# Interface edits in a minibinder against CA_C1234

The target was the UPF0735 ACT domain-containing protein CA_C1234 from Clostridium acetobutylicum.

Target sequence: MEVVIKISTTEAKKYLLIDTSVLPDVFEEVIQVKELLRSAKVKDITEAVKKVGISRSTYYKYKDYVFNVSDGLKSQKVTISILIEHRRGTLSEVLDKLAQRCCNILTINQDIPINNTANVNITFDISGISGDVKNIVEELKKIKNVLKVEIVAME

Starting binder sequence: GEEERREAILRRLEEFADFNDWDMEELPGDRVLYRSRNGLLAFMVDIAGFRSPFDPIRMRPVPPEER

Backbone model:
């Protein structure tokens, strides 16, 4: 389970995506209280915090700063880096696959080929896809002459 | 000079189109239009966006109504 921790600075909010395994348990416990309240499995906050095992004050300290990613912000744009062998048709096949999977391509940046390989950065909108973008990345890796595919940014 | 740099950029763009089996059309305003032959893809490249003939080729999609 992943959670978003809101870090307030001067004028702008900053958020980090952090695996809960490296965070104090309290952050995941705050999310559990929120889930109990949302699902109506408890009648009030007092019952929720008792069931989870934290204080009301602890809950209120963090409630506006910690969010479950699955219920929170969802990325709409993905940038991938693809290393391809510089051969006819490979880039076209990658682009066709993205279009077939309802990825709306926003930009393509192809570096100059070096040693018969080229790096291509593609940014695309995933609001229209069904399923996980990681499945699309795995399909791209299966294309002949695609040597490497990495997600380098999600916004 | 400036003309030689522009010609080098154009040669690279032509080679890229040929490599991908795309049609290439030079448009007014230092723009290049790529079209895939199956009609599914079209991209615009701005020549003015190059500082060097070795810069990445930056493409943006063209809406179907503008192809």
């Amino acid at each position: 389970m992943e959670v978003v921790i809101k870090i307030s600075t001067t004028e702008a909010k900053k958020y980090l995506l952090i695996d809960t395994s490296v965070l104090p348990d309290v952050f995941e416990e705050v999310i559990q209280v929120k889930e109990l309240l949302r699902s109506a499995k408890v009648k009030d906050i007092t019952e929720a915090v008792k069931k989870v095992g934290i204080s009301r004050s602890t809950y209120y300290k963090y409630k506006d700063y910690v969010f479950n990613v699955s219920d929170g912000l969802k990325s709409q744009k993905v940038t991938i880096s693809i290393l391809i062998e510089h051969r006819r048709g490979t880039l076209s096949e990658v682009l066709d696959k993205l279009a077939q999977r309802c990825c709306n391509i926003l930009t393509i940046n192809q570096d100059i080929p070096i040693n018969n390989t080229a790096n291509v950065n593609i940014t695309f909108d995933i609001s229209g896809i069904s399923g996980d973008v990681k499945n699309i990345v795995e399909e791209l890796k299966k294309i002949k002459n695609v040597l490497k595919v990495e997600i380098v940014a999600m916004e | 000079g400036e003309e030689e740099r522009r010609e080098a950029i154009l040669r690279r763009l032509e080679e890229f189109a040929d490599f991908n089996d795309w049609d290439m059309e030079e448009l007014p305003g230092d723009r290049v239009l790529y079209r895939s032959r199956n009609g599914l893809l079209a991209f615009m490249v701005d020549i003015a966006g190059f500082r060097s003939p070795f810069d990445p080729i930056r493409m943006r999609p063209v809406p179907p109504e503008e192809r």

Nothing here was measured: the structures were predicted, and each effect came from comparing how a model rated the interfaces.

## The helix contacts and the paired strand

The first candidate carried W22Q, and computed binding went down. In a binder loop, Trp22 had hydrogen-bonded to target Ser92 and rested against Leu95 on the same helix, whereas glutamine hardly reached either. Glutamine can donate a hydrogen bond but lacks the broad indole ring, which probably mattered beside a leucine. Contacts elsewhere were both gained and lost, and Trp22 stayed.

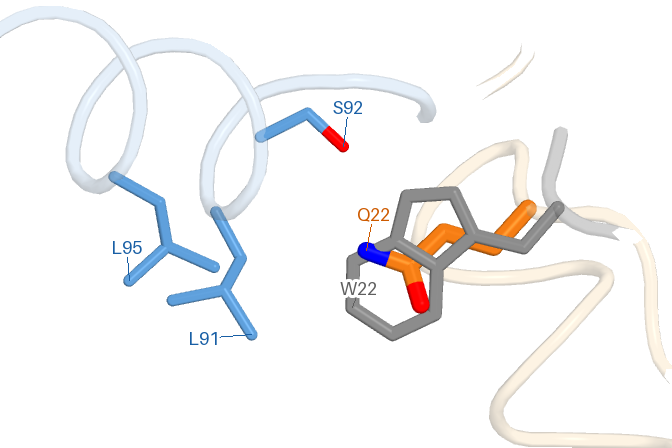
W22Q is shown with the old side chain in gray, the new one in orange, and target Leu91, Ser92 and Leu95 in blue. In every panel, a dashed line is a polar contact in that particular model; the text goes by what most predictions agree on, which may be fewer bonds.

D18W, in the binder's first helix, left computed binding about level. Asp18 had formed a salt bridge and a backbone hydrogen bond with target Arg88. Tryptophan kept that bond and lay against the arginine, so either the charge pair contributed little or the packing made up for it. The edit was not adopted.

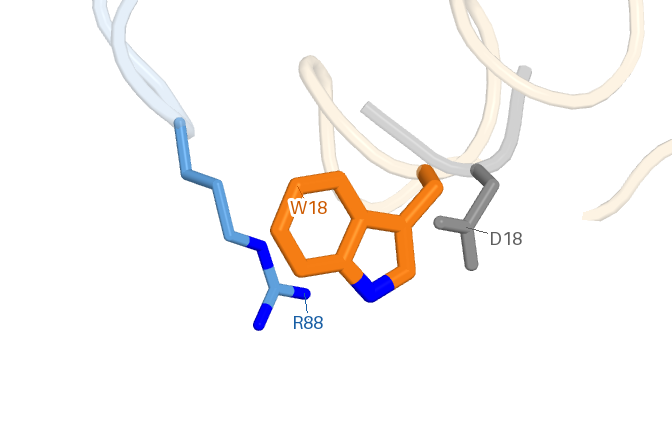
D18W is shown beside target Arg88.

Next came I57Y, which the calculation disfavored. Ile57, in the binder's fourth strand, had paired backbone to backbone with target Gln110. With tyrosine, the model could not place the binder reliably, leaving no new contacts to interpret. Beta-branched isoleucine suits a strand, and the larger ring may have disturbed the pairing. Ile57 was retained.

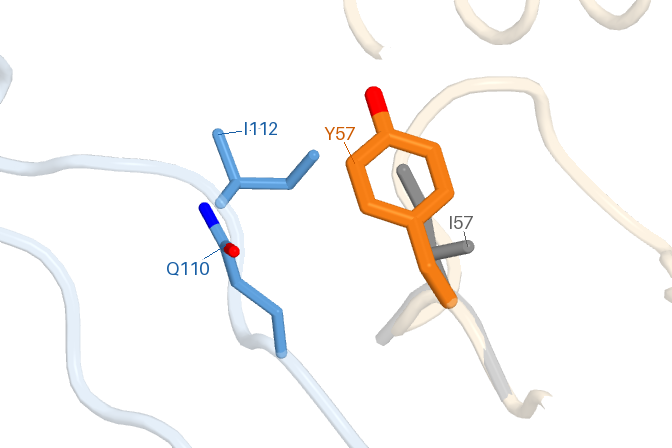
I57Y appears with target Gln110 and Ile112.

P56N, in the loop just before that strand, was expected to reduce affinity. Pro56 had only grazed target Gln110 and Asp111, while asparagine hydrogen-bonded to target Asn109 and Asp111 and packed against all three. These richer contacts did not explain the result. Loss of loop rigidity or the cost of shedding water from an amide may have contributed, and proline stayed.

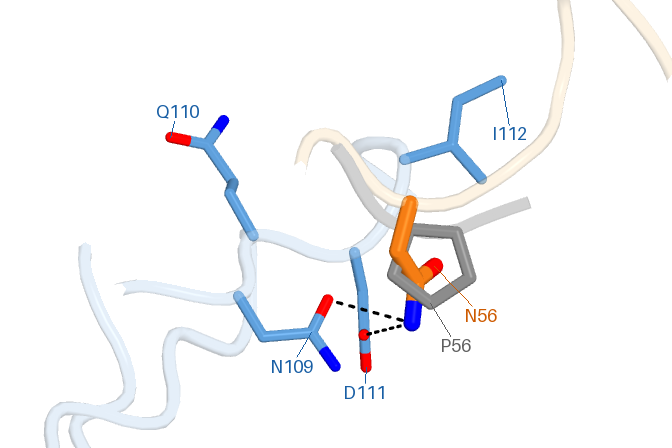
P56N is drawn with target Asn109, Gln110, Asp111 and Ile112.

With W22H, computed binding fell. The well-defined fit of Trp22 against target Ser92 and Leu95 gave way to an uncertain binding mode. Histidine is aromatic and can donate a hydrogen bond, but like glutamine it is smaller and more polar than tryptophan. Both discarded edits suggested that this site needed a large nonpolar surface.

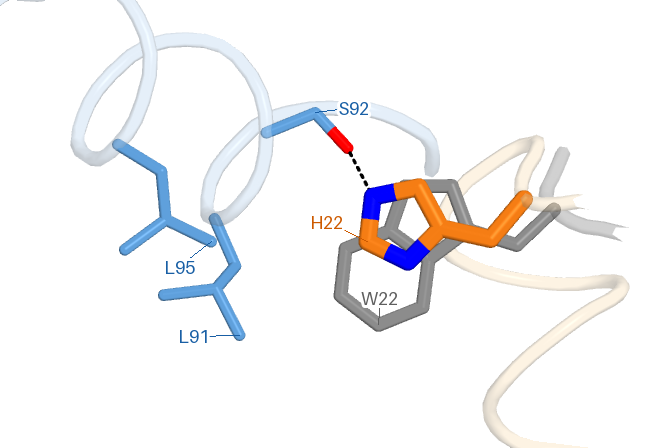
W22H is shown near target Leu91, Ser92 and Leu95.

The M59F candidate was disfavored by the calculation. Met59, in the binder's fourth strand, had met target Ile108 through both backbone hydrogen bonding and packing. Phenylalanine yielded no dependable arrangement of the complex, perhaps because a rigid ring could not fit where flexible methionine had. The starting design remained the running best.

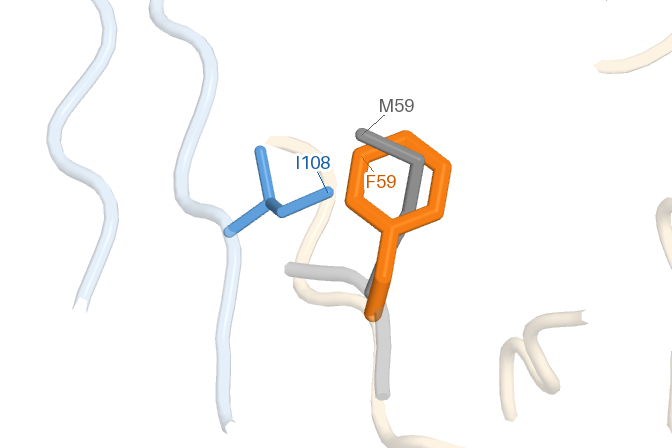
M59F appears next to target Ile108.

## The target's His86 loop and adjoining helix

F19L, in the binder's first helix, raised computed binding and became the running best. Like phenylalanine, leucine nestled against target His86, Arg87 and Arg88, but its backbone also hydrogen-bonded to that of target Gly89. The smaller side chain plausibly let the two main chains approach more closely.

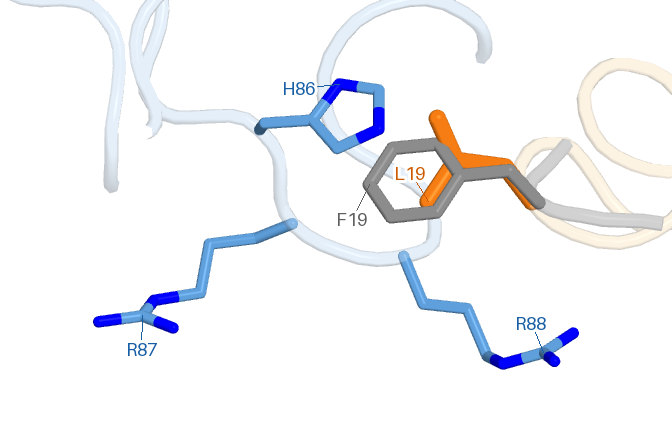
F19L is shown with target His86, Arg87 and Arg88.

Added to that design, S36Q was expected to enhance affinity slightly and was carried forward. Ser36, in a binder loop, had made no lasting contact with the target. Glutamine hydrogen-bonded to target Asp96, probably thanks to its longer reach. Binder Leu40 and Leu41 also gained packing against target Asp96 and Ala99, respectively, so the small benefit may have been shared.

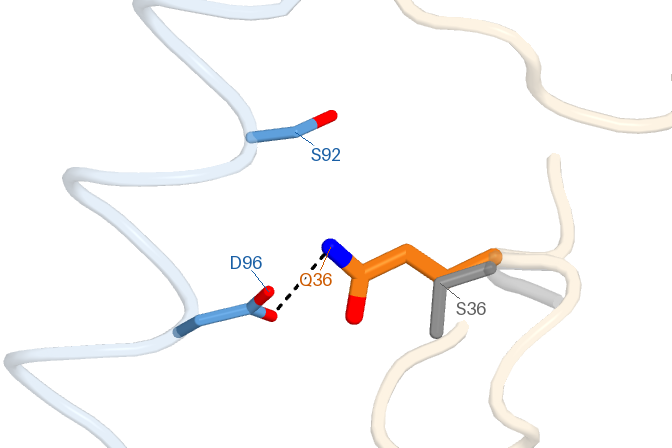
S36Q is drawn beside target Ser92 and Asp96.

The reversal L19F sent computed binding down. Phenylalanine touched the same three target loop residues, but the backbone bond to Gly89 vanished, as did the contact between binder Arg12 and target Ile112. This supported the idea that leucine helped by permitting the backbone bond, and Leu19 stayed.

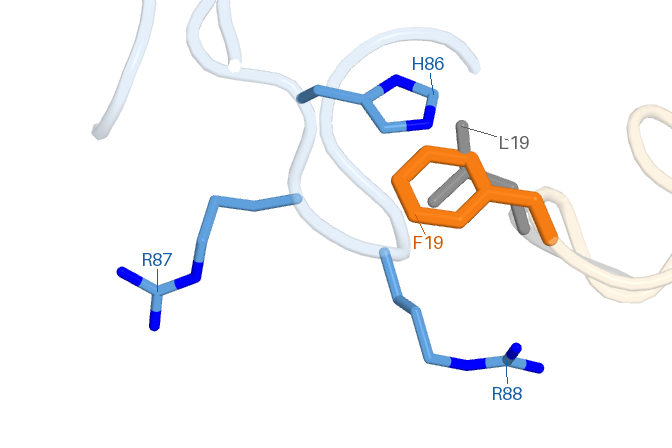
L19F appears against target His86, Arg87 and Arg88.

## The strand edge at target Leu106

One candidate combined E14R, L40R and P61A. Computed binding rose sharply, and all three edits entered the running best. Position 14, in the binder's first helix, had no persistent target contact before or after. In a binder loop, Leu40 had leaned on target Asp96 and Ala99, whereas arginine merely brushed Gln100, and binder Leu41 also lost its contact with Ala99.

In the binder's fourth strand, Pro61 had rested against target Ile105 and Leu106. Alanine kept the Leu106 packing and added a backbone hydrogen bond to it. Proline has no backbone NH to donate, so a longer strand pairing was a plausible explanation, although this candidate alone could not separate the edits.

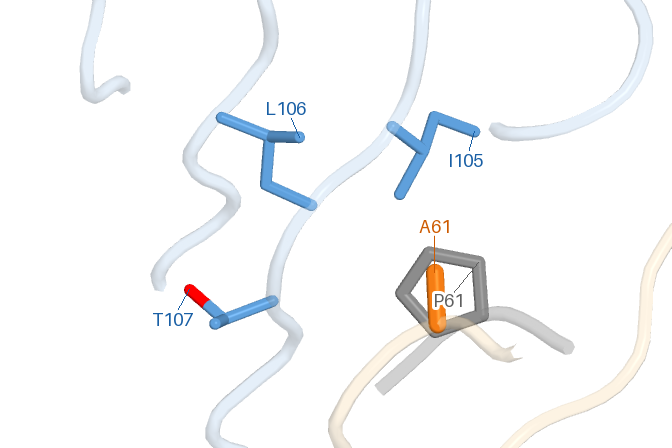
P61A is shown with target Ile105, Leu106 and Thr107.

A61P on its own was strongly disfavored by the calculation and was discarded. Proline again touched target Ile105 and Leu106 without the backbone bond. Elsewhere, binder Asn20 lost its hydrogen bond to target Ser92, and binder Asp21 gained a salt bridge to target Arg88. Since both new arginines were still present, this reversal pointed to Ala61 as the main source of the preceding gain, most likely through its free NH.

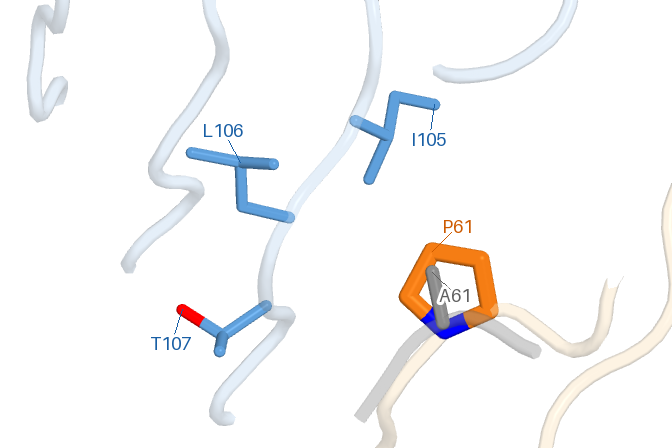
A61P is drawn alongside target Ile105, Leu106 and Thr107.

## The target loops around Arg88 and Ile112

L19F was tried again in the updated running best, and computed binding was essentially unchanged. Either residue sat against target His86, Arg87 and Arg88, but here Leu19 already lacked the bond to target Gly89. Phenylalanine therefore had no such bond to lose, which may explain why the same edit fared differently in the two backgrounds. New contacts elsewhere, including a hydrogen bond from binder Arg40 to the backbone of target Ala99, could also have compensated. Leucine was kept.

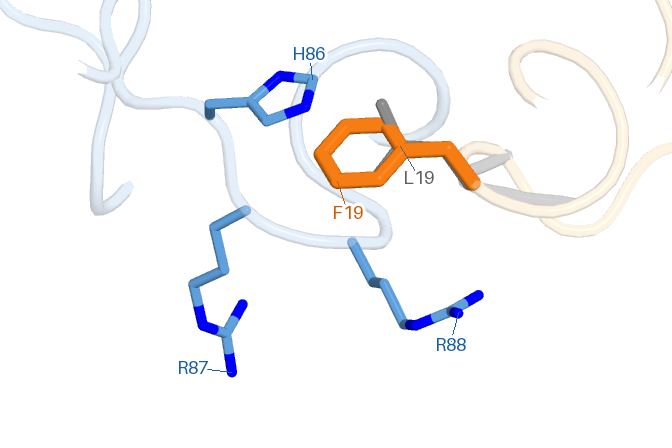
L19F is shown beside target His86, Arg87 and Arg88.

The calculation was indifferent to F54V, in a binder loop. Valine maintained the packing that phenylalanine had made against target Ile112, suggesting that a modest hydrophobic group was enough there. Binder Asp21 also picked up a salt bridge to target Arg88, with no evident net benefit. The running best retained Phe54.

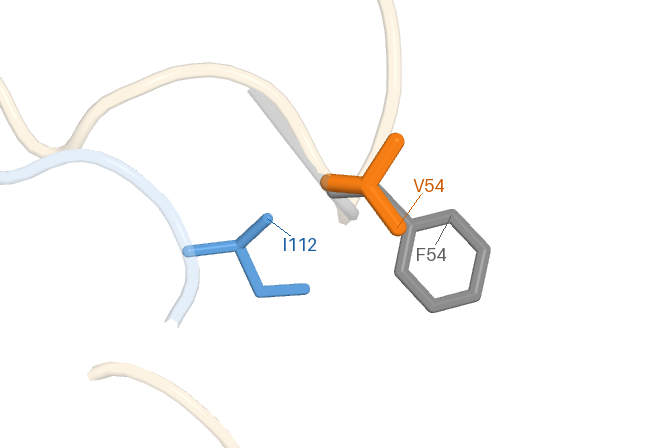
F54V appears with target Ile112.

Together, F16Y, F54Y and P56A made no appreciable difference to expected affinity, and none was adopted. In the binder's first helix, Phe16 had contacted target Leu91 and Gln110, while tyrosine gave up Leu91 and added a hydrogen bond to Gln110. Binder Tyr54 still covered target Ile112, but Ala56 only skimmed target Asp111, where proline had packed in this background. Binder Arg12 and Leu19 lost some packing as well. Gains and losses may have cancelled, or each edit may have mattered little.

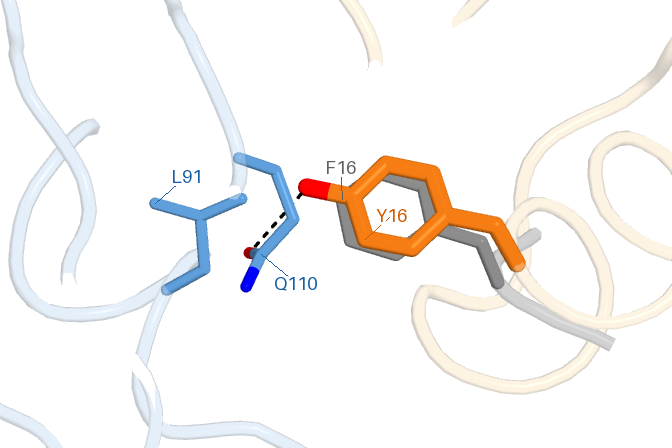
F16Y is drawn with target Leu91 and Gln110.

## The interface as a whole

The best design overall carried E14R, F19L, S36Q, L40R and P61A. Its computed binding was far above that of the start, and its interface was predicted with confidence.

Final binder sequence: GEEERREAILRRLREFADLNDWDMEELPGDRVLYRQRNGRLAFMVDIAGFRSPFDPIRMRAVPPEER

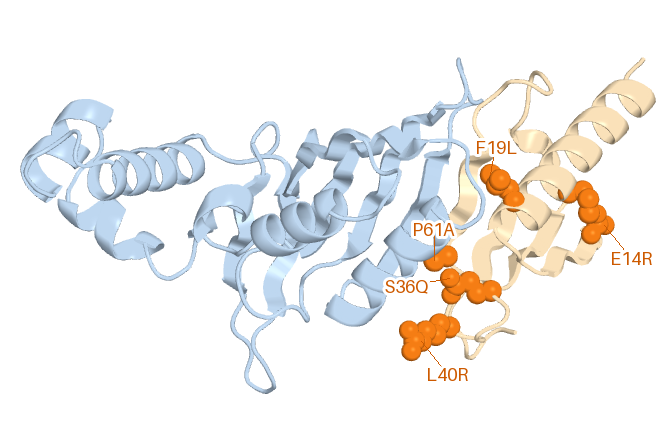
The final complex is shown with the target in pale blue, the binder in pale orange, and side chains that differ from the start as orange spheres.

Above all, the predictions favored a binder strand paired along the target's strand, with binder Ile57, Met59 and Ala61 bonding to the backbones of target Gln110, Ile108 and Leu106, respectively. Position 61 appeared to need a free backbone NH, which alanine supplied. Aliphatic side chains were preferred at 57 and 59, branched at the first and flexible at the second.

Along the target helix, the predictions favored the large ring of binder Trp22 against Ser92 and Leu95, with a slight benefit from binder Gln36 reaching Asp96. Binder Phe16 and Phe43 supplied further hydrophobic packing, though neither was tested alone. Leucine at binder position 19 matched or beat phenylalanine depending on the background, while positions 18 and 54 tolerated the replacements tried. The binder choices that the predictions argued against were proline at 61, tyrosine at 57, phenylalanine at 59, asparagine at 56, and smaller, more polar residues at 22.